Nanobody variants against an Hsp20/alpha crystallin family protein

The surface covered by the binder consisted of several strands, a short helical stretch and two acidic loop segments on an Hsp20/alpha crystallin family protein from Natronobacterium texcoconense. All structures and outcomes described here were model predictions, and none was tested by experiment.

Target sequence: MQAVHDRSDGRLSIAVDAAPAALEDVSVEVGTRRVRISIDAGDDQHERTVVSPLPIGDDRSAVYHNGILTVTLETEAERLSRR

Starting nanobody sequence: QVQLVESGGGLVQAGGSLRLSCAASRSLGRVFYRGWYRQAPGKQRELVADIWGRGATSYADSVKGRFTIARDNAKNTAYLQMNSLKPEDTAVYYCNAIYYDGGLETLWGQGTQVTVSS

Computed backbone of the complex, before any changes:
């Protein structure tokens, strides 16, 4: 499981190896600055927690390619929020 | 092509309840994610509630204890039960789904208006 944060686009992406059948056994728990991804596929349980450098927003997306699930979460982009 | 259709919106008085439905036009197969979002005039779209493939749910703080997300995968439908409605809940509500069909596909519904009068 690898994570990449793109600060300019405000995206946190987490890549996980998964078989297609395991996709319905994925759970994603999203906190303010934490993401826990778990797969509970029978006897195989995989869990990782990723800390986000910026607060996590509301958008959720995912892609699946070549046995790799990539979950992408919006993060606050470096935007002026006070003025 | 497959579509998501929201229904159950409308006008309701504060303190009332509505149940939104989000039905897919065909079986989605393996469902990874179902979500409900809303957008009020002049505001950004916000996540209201979601449910992941294993059935884990989450809720926005503003709706916790009042709203419940559910799904019926046999009917290809997600639901949002909205209780104790407030004028602040007035928005267009959108559902989405992420499902596996040779790859992950994302669908959005057209939206349904919910208006809560005081």
């Amino acid at each position: 499981m690898q994570a990449v944060h793109d600060r300019s686009d405000g995206r946190l992406s987490i890549a996980v190896d998964a078989a297609p059948a395991a996709l319905e056994d994925v759970s994603v728990e999203v906190g303010t600055r934490r993401v826990r991804i778990s797969i509970d596929a029978g006897d195989d349980q995989h869990e990782r927690t990723v800390v986000s450098p910026l607060p996590i927003g509301d958008d959720r997306s995912a892609v699946y390619h070549n046995g790799i699930l990539t979950v992408t979460l919006e993060t606050e982009a470096e935007r002026l929020s006070r003025r | 092509q497959v579509q998501l259709v929201e229904s159950g919106g409308g006008l309701v008085q504060a303190g009332g309840s509505l149940r939104l439905s989000c039905a897919a036009s065909r079986s989605l197969g393996r469902v990874f994610y179902r979500g409900w979002y809303r957008q009020a005039p002049g505001k950004q779209r916000e996540l209201v509630a979601d449910i992941w493939g294993r059935g884990a749910t989450s809720y926005a703080d503003s709706v916790k204890g009042r709203f419940t997300i559910a799904r019926d995968n046999a009917k290809n439908t997600a639901y949002l039960q909205m209780n104790s409605l407030k004028p602040e809940d007035t928005a267009v509500y959108y559902c989405n789904a992420i499902y596996y069909d040779g790859g992950l596909e994302t669908l959005w519904g057209q939206g349904t208006q919910v208006t809560v009068s005081s």

Numbering ran sequentially along each chain, without an antibody scheme. At the start, the binder's CDR1 met target Ala21 and Glu24 through Arg30, target Val26, Ala62 and Leu69 through Phe32, and target Arg60 through Tyr33. CDR2 ran along target residues 24 to 28, CDR3 lay over the helical stretch and target residues 61 to 64, and the framework reached target Asp58 and Asp59. Each variant was made from, and compared with, the best design so far, called the incumbent.

After methionine was put in place of Ile98 in CDR3, the binder likely bound as before. Isoleucine had rested against target Ser61, while the longer methionine also reached target Arg60 and Ala62. The wider reach brought no evident benefit, and the starting design remained the incumbent.

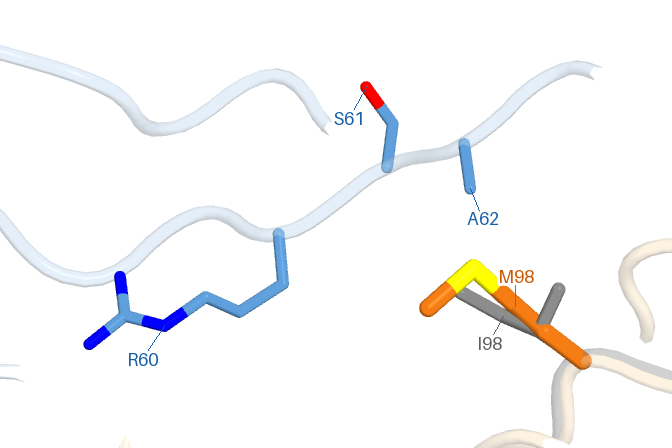
Methionine in place of Ile98 beside target Arg60, Ser61 and Ala62, with the old side chain gray, the new one orange and target residues blue. These views use one predicted model apiece and draw its polar contacts as dashes; some don't hold up in repeat predictions, and the text doesn't count them.

With asparagine in place of Ser58 in CDR2, binding was expected to increase relative to the incumbent. Serine had made no lasting contact. Asparagine hydrogen-bonded to the backbone of target Val28 and Val30 and lay against Val30, probably because its amide could reach strand groups that the shorter hydroxyl could not. Elsewhere, binder Phe32 picked up target Leu23, binder Ala56 met target Ser27, and binder Arg54 gained a salt bridge to target Asp25. This variant became the incumbent.

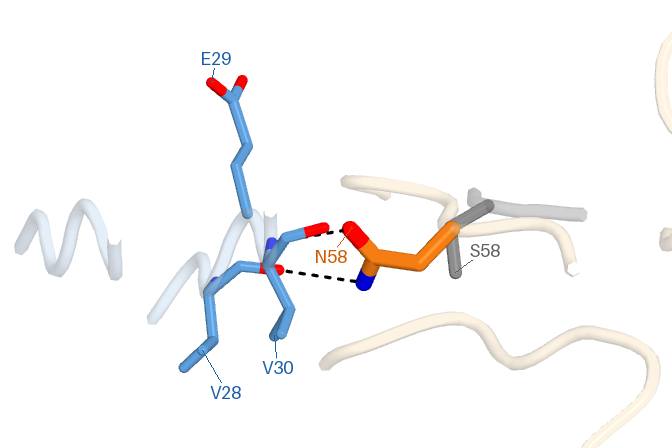
Asparagine in place of Ser58, with target Val28, Glu29 and Val30.

Per the model, glutamate in place of Leu104 in CDR3 moved binding sharply downward. Leucine had covered target Ala62, Val63 and Tyr64, whereas the variant could not be placed on the target with confidence. Bringing a carboxylate onto this largely nonpolar patch was presumably costly, so leucine stayed.

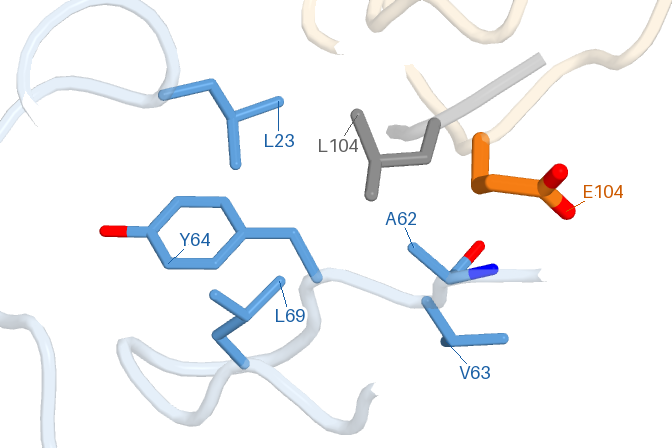
Glutamate in place of Leu104, with target Leu23, Ala62, Val63, Tyr64 and Leu69.

Serine in place of Arg30 in CDR1, together with arginine in place of Gly53 in CDR2, amounted to a large predicted setback. Arg30 had leaned on target Ala21 and Glu24, and Gly53 had formed a backbone hydrogen bond with target Val26. No reliable binding arrangement emerged. Lost packing at 30 or crowding at 53 could have been responsible, and neither replacement was kept.

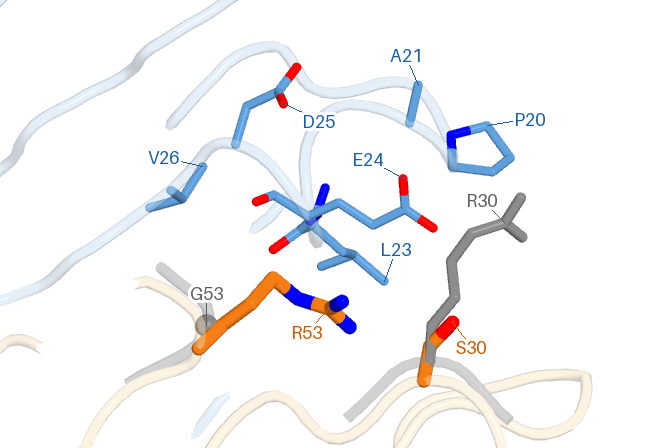
Serine in place of Arg30 and arginine in place of Gly53, with target Pro20, Ala21 and Leu23 through Val26.

Predicted engagement of the target waned greatly with isoleucine in place of Trp52 and tyrosine in place of Arg54, both in CDR2. Tryptophan had spanned target Val28, Arg60 and Val71. Arginine had formed salt bridges with target Asp25 and Asp40, as well as backbone bonds to target Glu24 and Val26. The pair removed both a broad ring and a positive charge, and the resulting complex was too uncertain to interpret. Both were discarded.

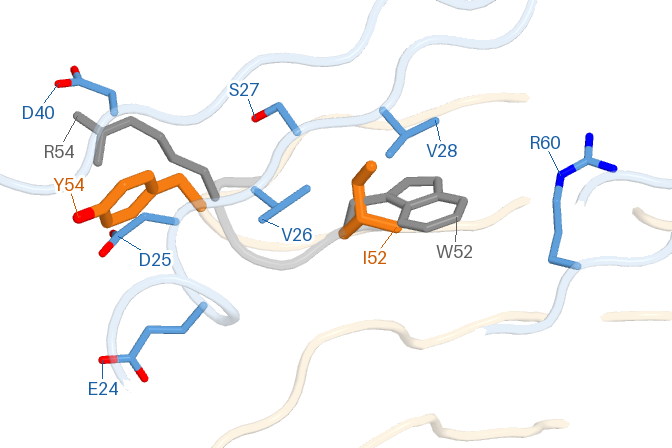
Isoleucine in place of Trp52 and tyrosine in place of Arg54, laid onto the earlier design's pose, with target Glu24 through Val28, Asp40 and Arg60.

After isoleucine was put in place of Val31 in CDR1, the binder likely held the target about as well as before. Either side chain only grazed target Glu24, so the extra carbon apparently had little to act on. Valine was retained.

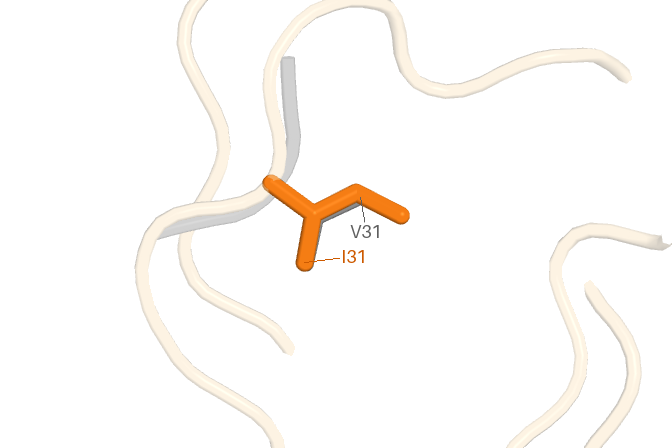
Isoleucine in place of Val31, with no target residue near enough to draw.

With glutamate in place of Asp101 in CDR3, binding was expected to stay level with the incumbent. Neither acid made a persistent contact with the target, and the charge was conserved. The incumbent stood.

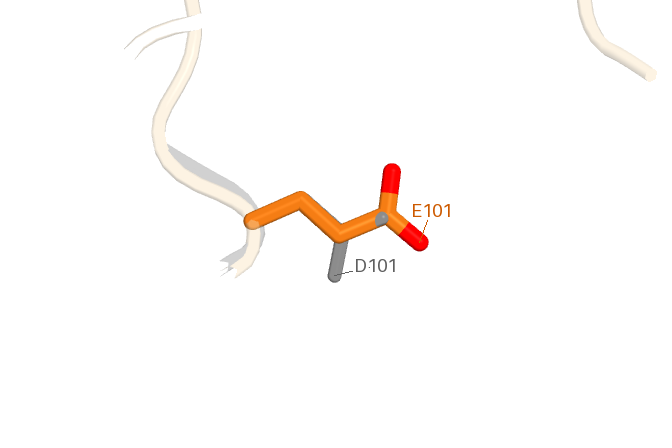
Glutamate in place of Asp101, with no target residue near enough to draw.

Per the model, glycine in place of Arg30 combined with tyrosine in place of Asn58 sent binding steeply downward. The first removed the side chain lying on target Ala21 and Glu24, and the second removed the amide bonded to target Val28 and Val30. The variant had no dependable placement, the two effects could not be separated, and it was set aside.

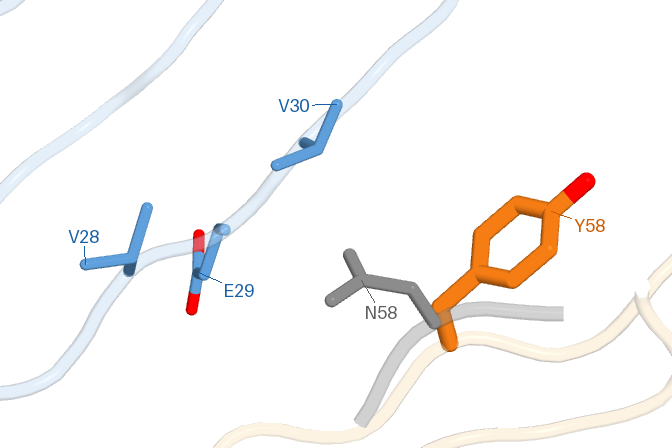
Tyrosine in place of Asn58, with target Val28, Glu29 and Val30.

Tyrosine in place of Phe32 in CDR1 came out as a large predicted setback. Both rings touched the same target residues: Leu23, Val26, Ala62, Leu69 and Val71. Binder Arg30 gained a hydrogen bond to the backbone of target Pro20, but binder Gly53 and Arg54 both lost their backbone bonds to target Val26. The added hydroxyl probably sat poorly in this hydrophobic pocket and disturbed the neighboring strand pairing. Phenylalanine was kept.

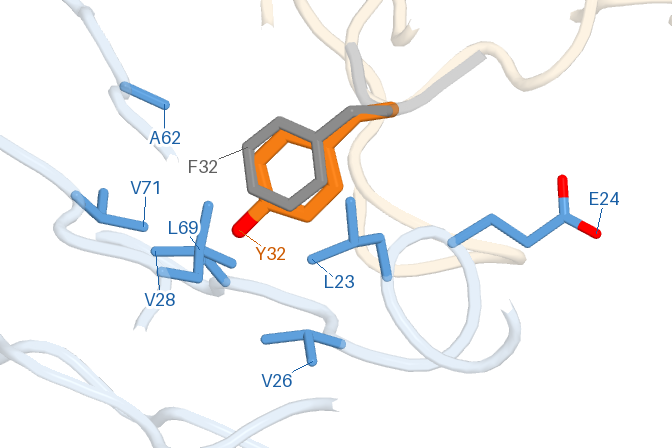
Tyrosine in place of Phe32, among target Leu23, Glu24, Val26, Val28, Ala62, Leu69 and Val71.

Modelled engagement fell off strongly with glutamine in place of Tyr33 in CDR1. Tyrosine had lain against target Arg60, while glutamine found no steady partner. Binder Trp52 gained target Ser27, but both it and binder Phe32 lost target Val71, and binder Arg54 lost its backbone bond to target Glu24. An aromatic face suits an arginine neighbor, and this one may also have steadied the surrounding contacts. Tyrosine stayed.

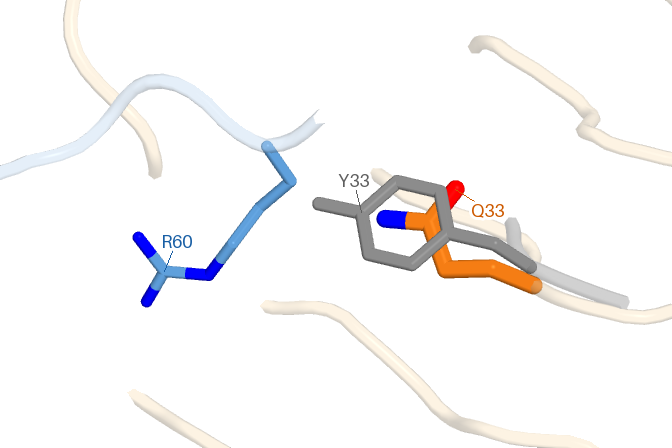
Glutamine in place of Tyr33, with target Arg60.

After serine was put in place of Arg54 and lysine in place of Tyr100 in CDR3, the binder likely bound far more loosely. Serine could not reproduce the salt bridges to target Asp25 and Asp40, and lysine put a charge where a ring had covered target Pro20, Leu23 and Tyr64. Either might explain why no credible complex was obtained. The pair was dropped.

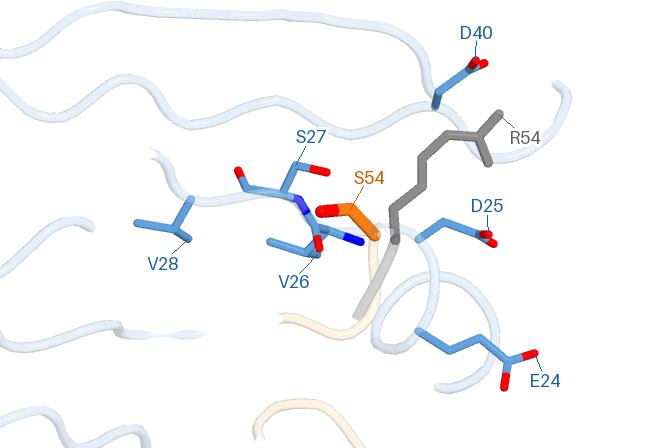
Serine in place of Arg54, laid onto the earlier design's pose, with target Glu24 through Val28 and Asp40.

With serine in place of Ala56 in CDR2 and methionine in place of Ile98, binding was expected to rise above that of the incumbent. Alanine had simply touched target Ser27. Serine kept that contact and added hydrogen bonds to Ser27 and to the backbone of target Val28, while methionine extended from target Ser61 to Ala62. Methionine alone had been neutral in the starting design, which suggested that the hydroxyl mattered more, although serine was not tried alone. Both replacements entered the new incumbent.

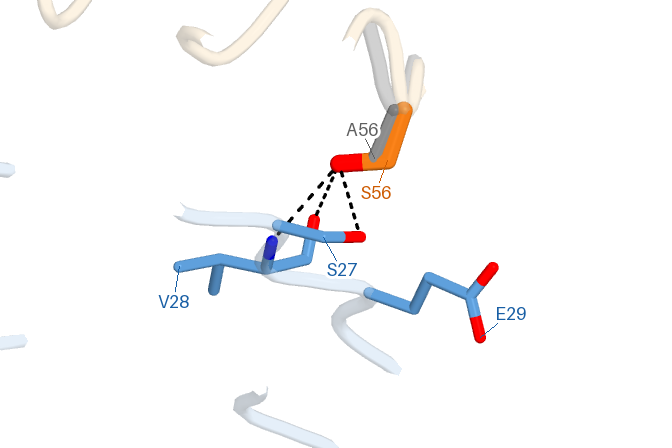
Serine in place of Ala56, with target Ser27, Val28 and Glu29.

Per the model, arginine in place of Tyr33 along with isoleucine in place of Tyr100 drove binding far downward. The new arginine still touched target Arg60 but brought like charges together. Isoleucine kept target Leu23 while giving up Pro20 and Tyr64. Binder Trp52 lost target Arg60 and Val71, and binder Arg30 traded target Ala21 for a hydrogen bond to the Pro20 backbone. Repulsion and reduced coverage were both plausible causes, and both tyrosines were retained.

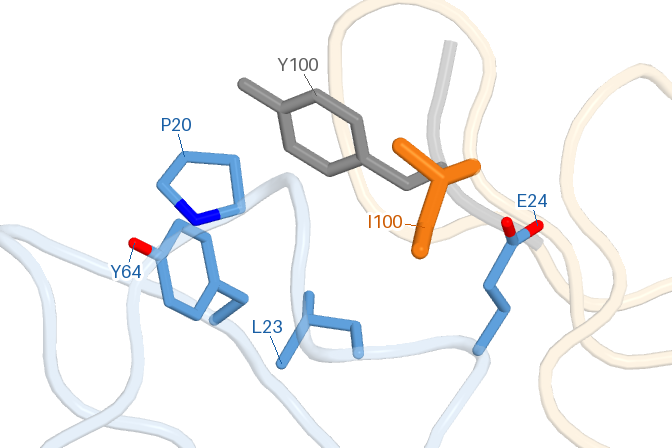
Isoleucine in place of Tyr100, with target Pro20, Leu23, Glu24 and Tyr64.

Glutamate in place of Gly103 in CDR3 was a neutral change in the prediction. The position had no stable contact with the target before or after, which probably explained why a charge was tolerated here, right beside binder Leu104. Glycine remained.

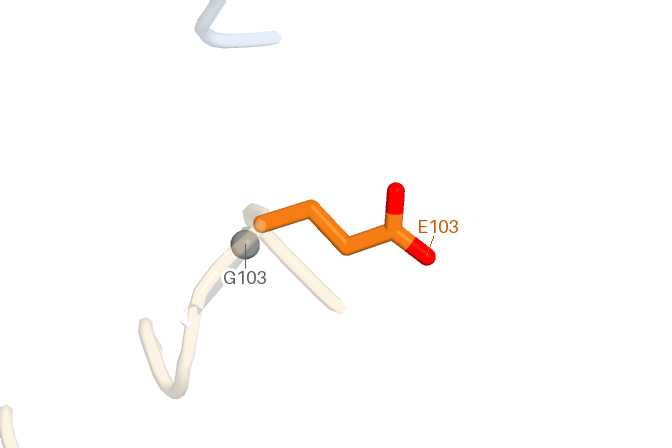
Glutamate in place of Gly103, with no target residue near enough to draw.

Predicted engagement persisted essentially unchanged when glutamate in place of Asp101 was tried on the updated incumbent. Once more, neither side chain settled against the target, and the replacement was not adopted.

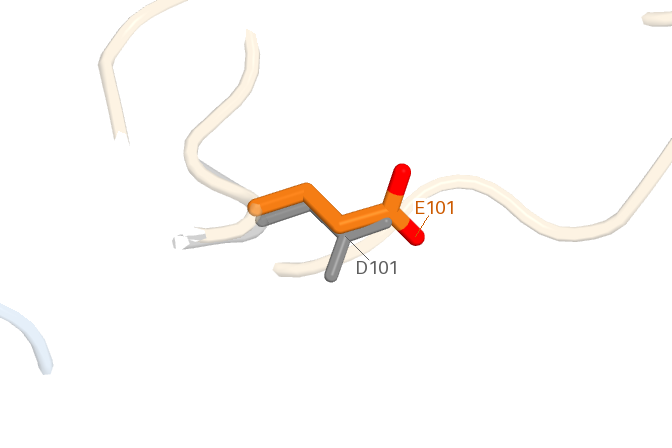
Glutamate in place of Asp101 in the updated incumbent, with no target residue near enough to draw.

After arginine was put in place of Ser56, the binder likely bound much more weakly. Arginine still touched target Ser27, formed salt bridges with target Glu29 and Glu47, and hydrogen-bonded to target Ser38. However, it came close to target Arg36 and gave up serine's hydrogen bonds, while binder Arg54 lost its backbone bond to target Val26. The new ion pairs apparently could not make up for a poorer fit along the strand, so serine stayed.

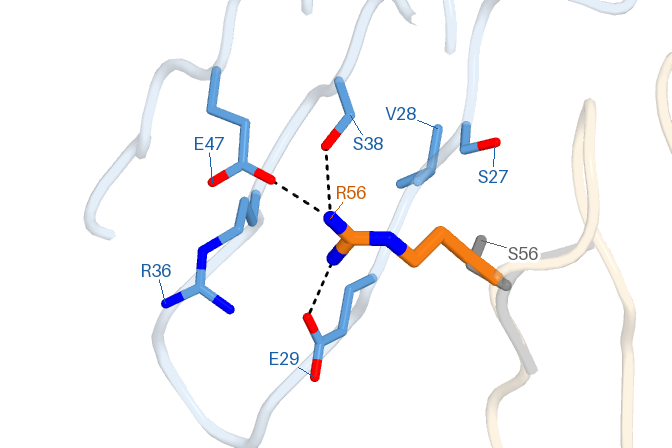
Arginine in place of Ser56, with target Ser27, Val28, Glu29, Arg36, Ser38 and Glu47.

With tryptophan in place of Asn58, binding was expected to drop far below that of the incumbent. Asparagine had bonded to the backbone of target Val28 and Val30, and without it the binder's position became uncertain. The bulky ring probably neither fitted nor replaced those bonds, in keeping with the earlier variant that carried tyrosine here. Asparagine was kept.

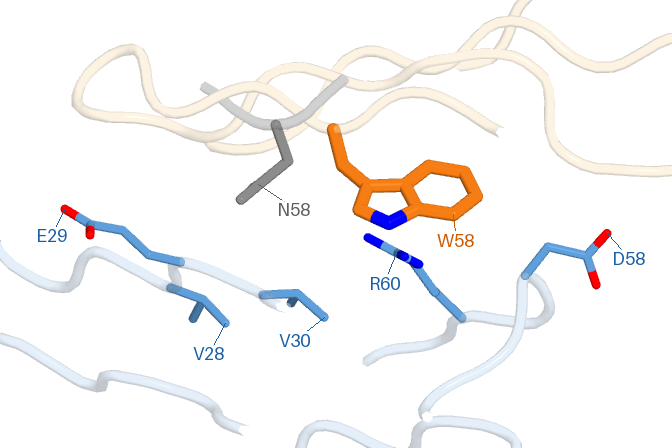
Tryptophan in place of Asn58, with target Val28, Glu29, Val30, Asp58 and Arg60.

Per the model, leucine in place of Gly53 moved binding a long way downward. Glycine had paired its backbone with target Val26, and the variant yielded no trustworthy complex. As may have happened with arginine, a large side chain likely obstructed this close approach or disfavored the loop's shape. The incumbent stood.

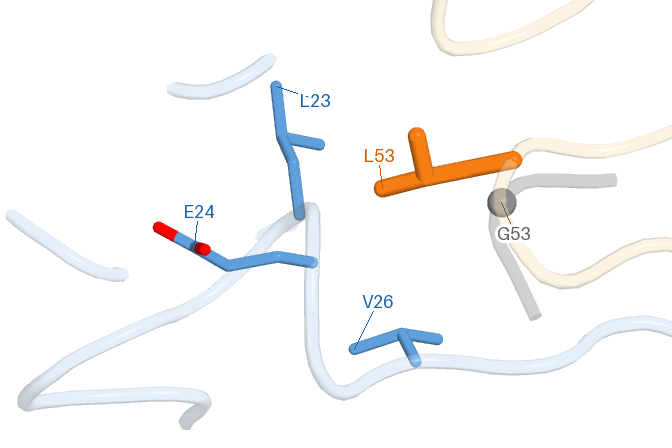
Leucine in place of Gly53, with target Leu23, Glu24 and Val26.

The best design overall therefore carried serine in place of Ala56, asparagine in place of Ser58 and methionine in place of Ile98. It was predicted to bind far better than the starting design, with a confidently modelled interface.

Final nanobody sequence: QVQLVESGGGLVQAGGSLRLSCAASRSLGRVFYRGWYRQAPGKQRELVADIWGRGSTNYADSVKGRFTIARDNAKNTAYLQMNSLKPEDTAVYYCNAMYYDGGLETLWGQGTQVTVSS

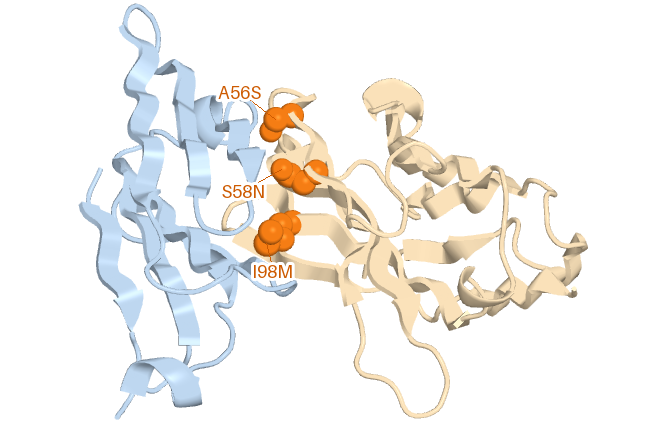
The whole final complex, with the target pale blue, the binder pale orange and the side chains that differ from the start as orange spheres.

The predictions favored a binder that followed target residues 24 to 30 closely and satisfied their backbone groups, with glycine at binder position 53, a small hydroxyl at 56 and an amide at 58. Around this, they favored phenylalanine at 32 in the hydrophobic pocket, tyrosine at 33 against target Arg60, and leucine at 104 over target Ala62 to Tyr64. Position 98 accepted either isoleucine or methionine.

Binder Arg30, Trp52, Arg54 and Tyr100 also appeared worth keeping, the rings for their broad coverage and Arg54 for the target's aspartates, though each was replaced only in pairs. Salt bridges from binder Arg45 to target Asp59 and from binder Asp50 to target Arg60 were present in the final model but went unprobed. The replacements at 31, 101 and 103 made little difference. The predictions disfavored bulky side chains at 53, 56 and 58, even when they offered new salt bridges, along with a hydroxyl on the ring at 32, loss of the ring at 33 and a negative charge at 104.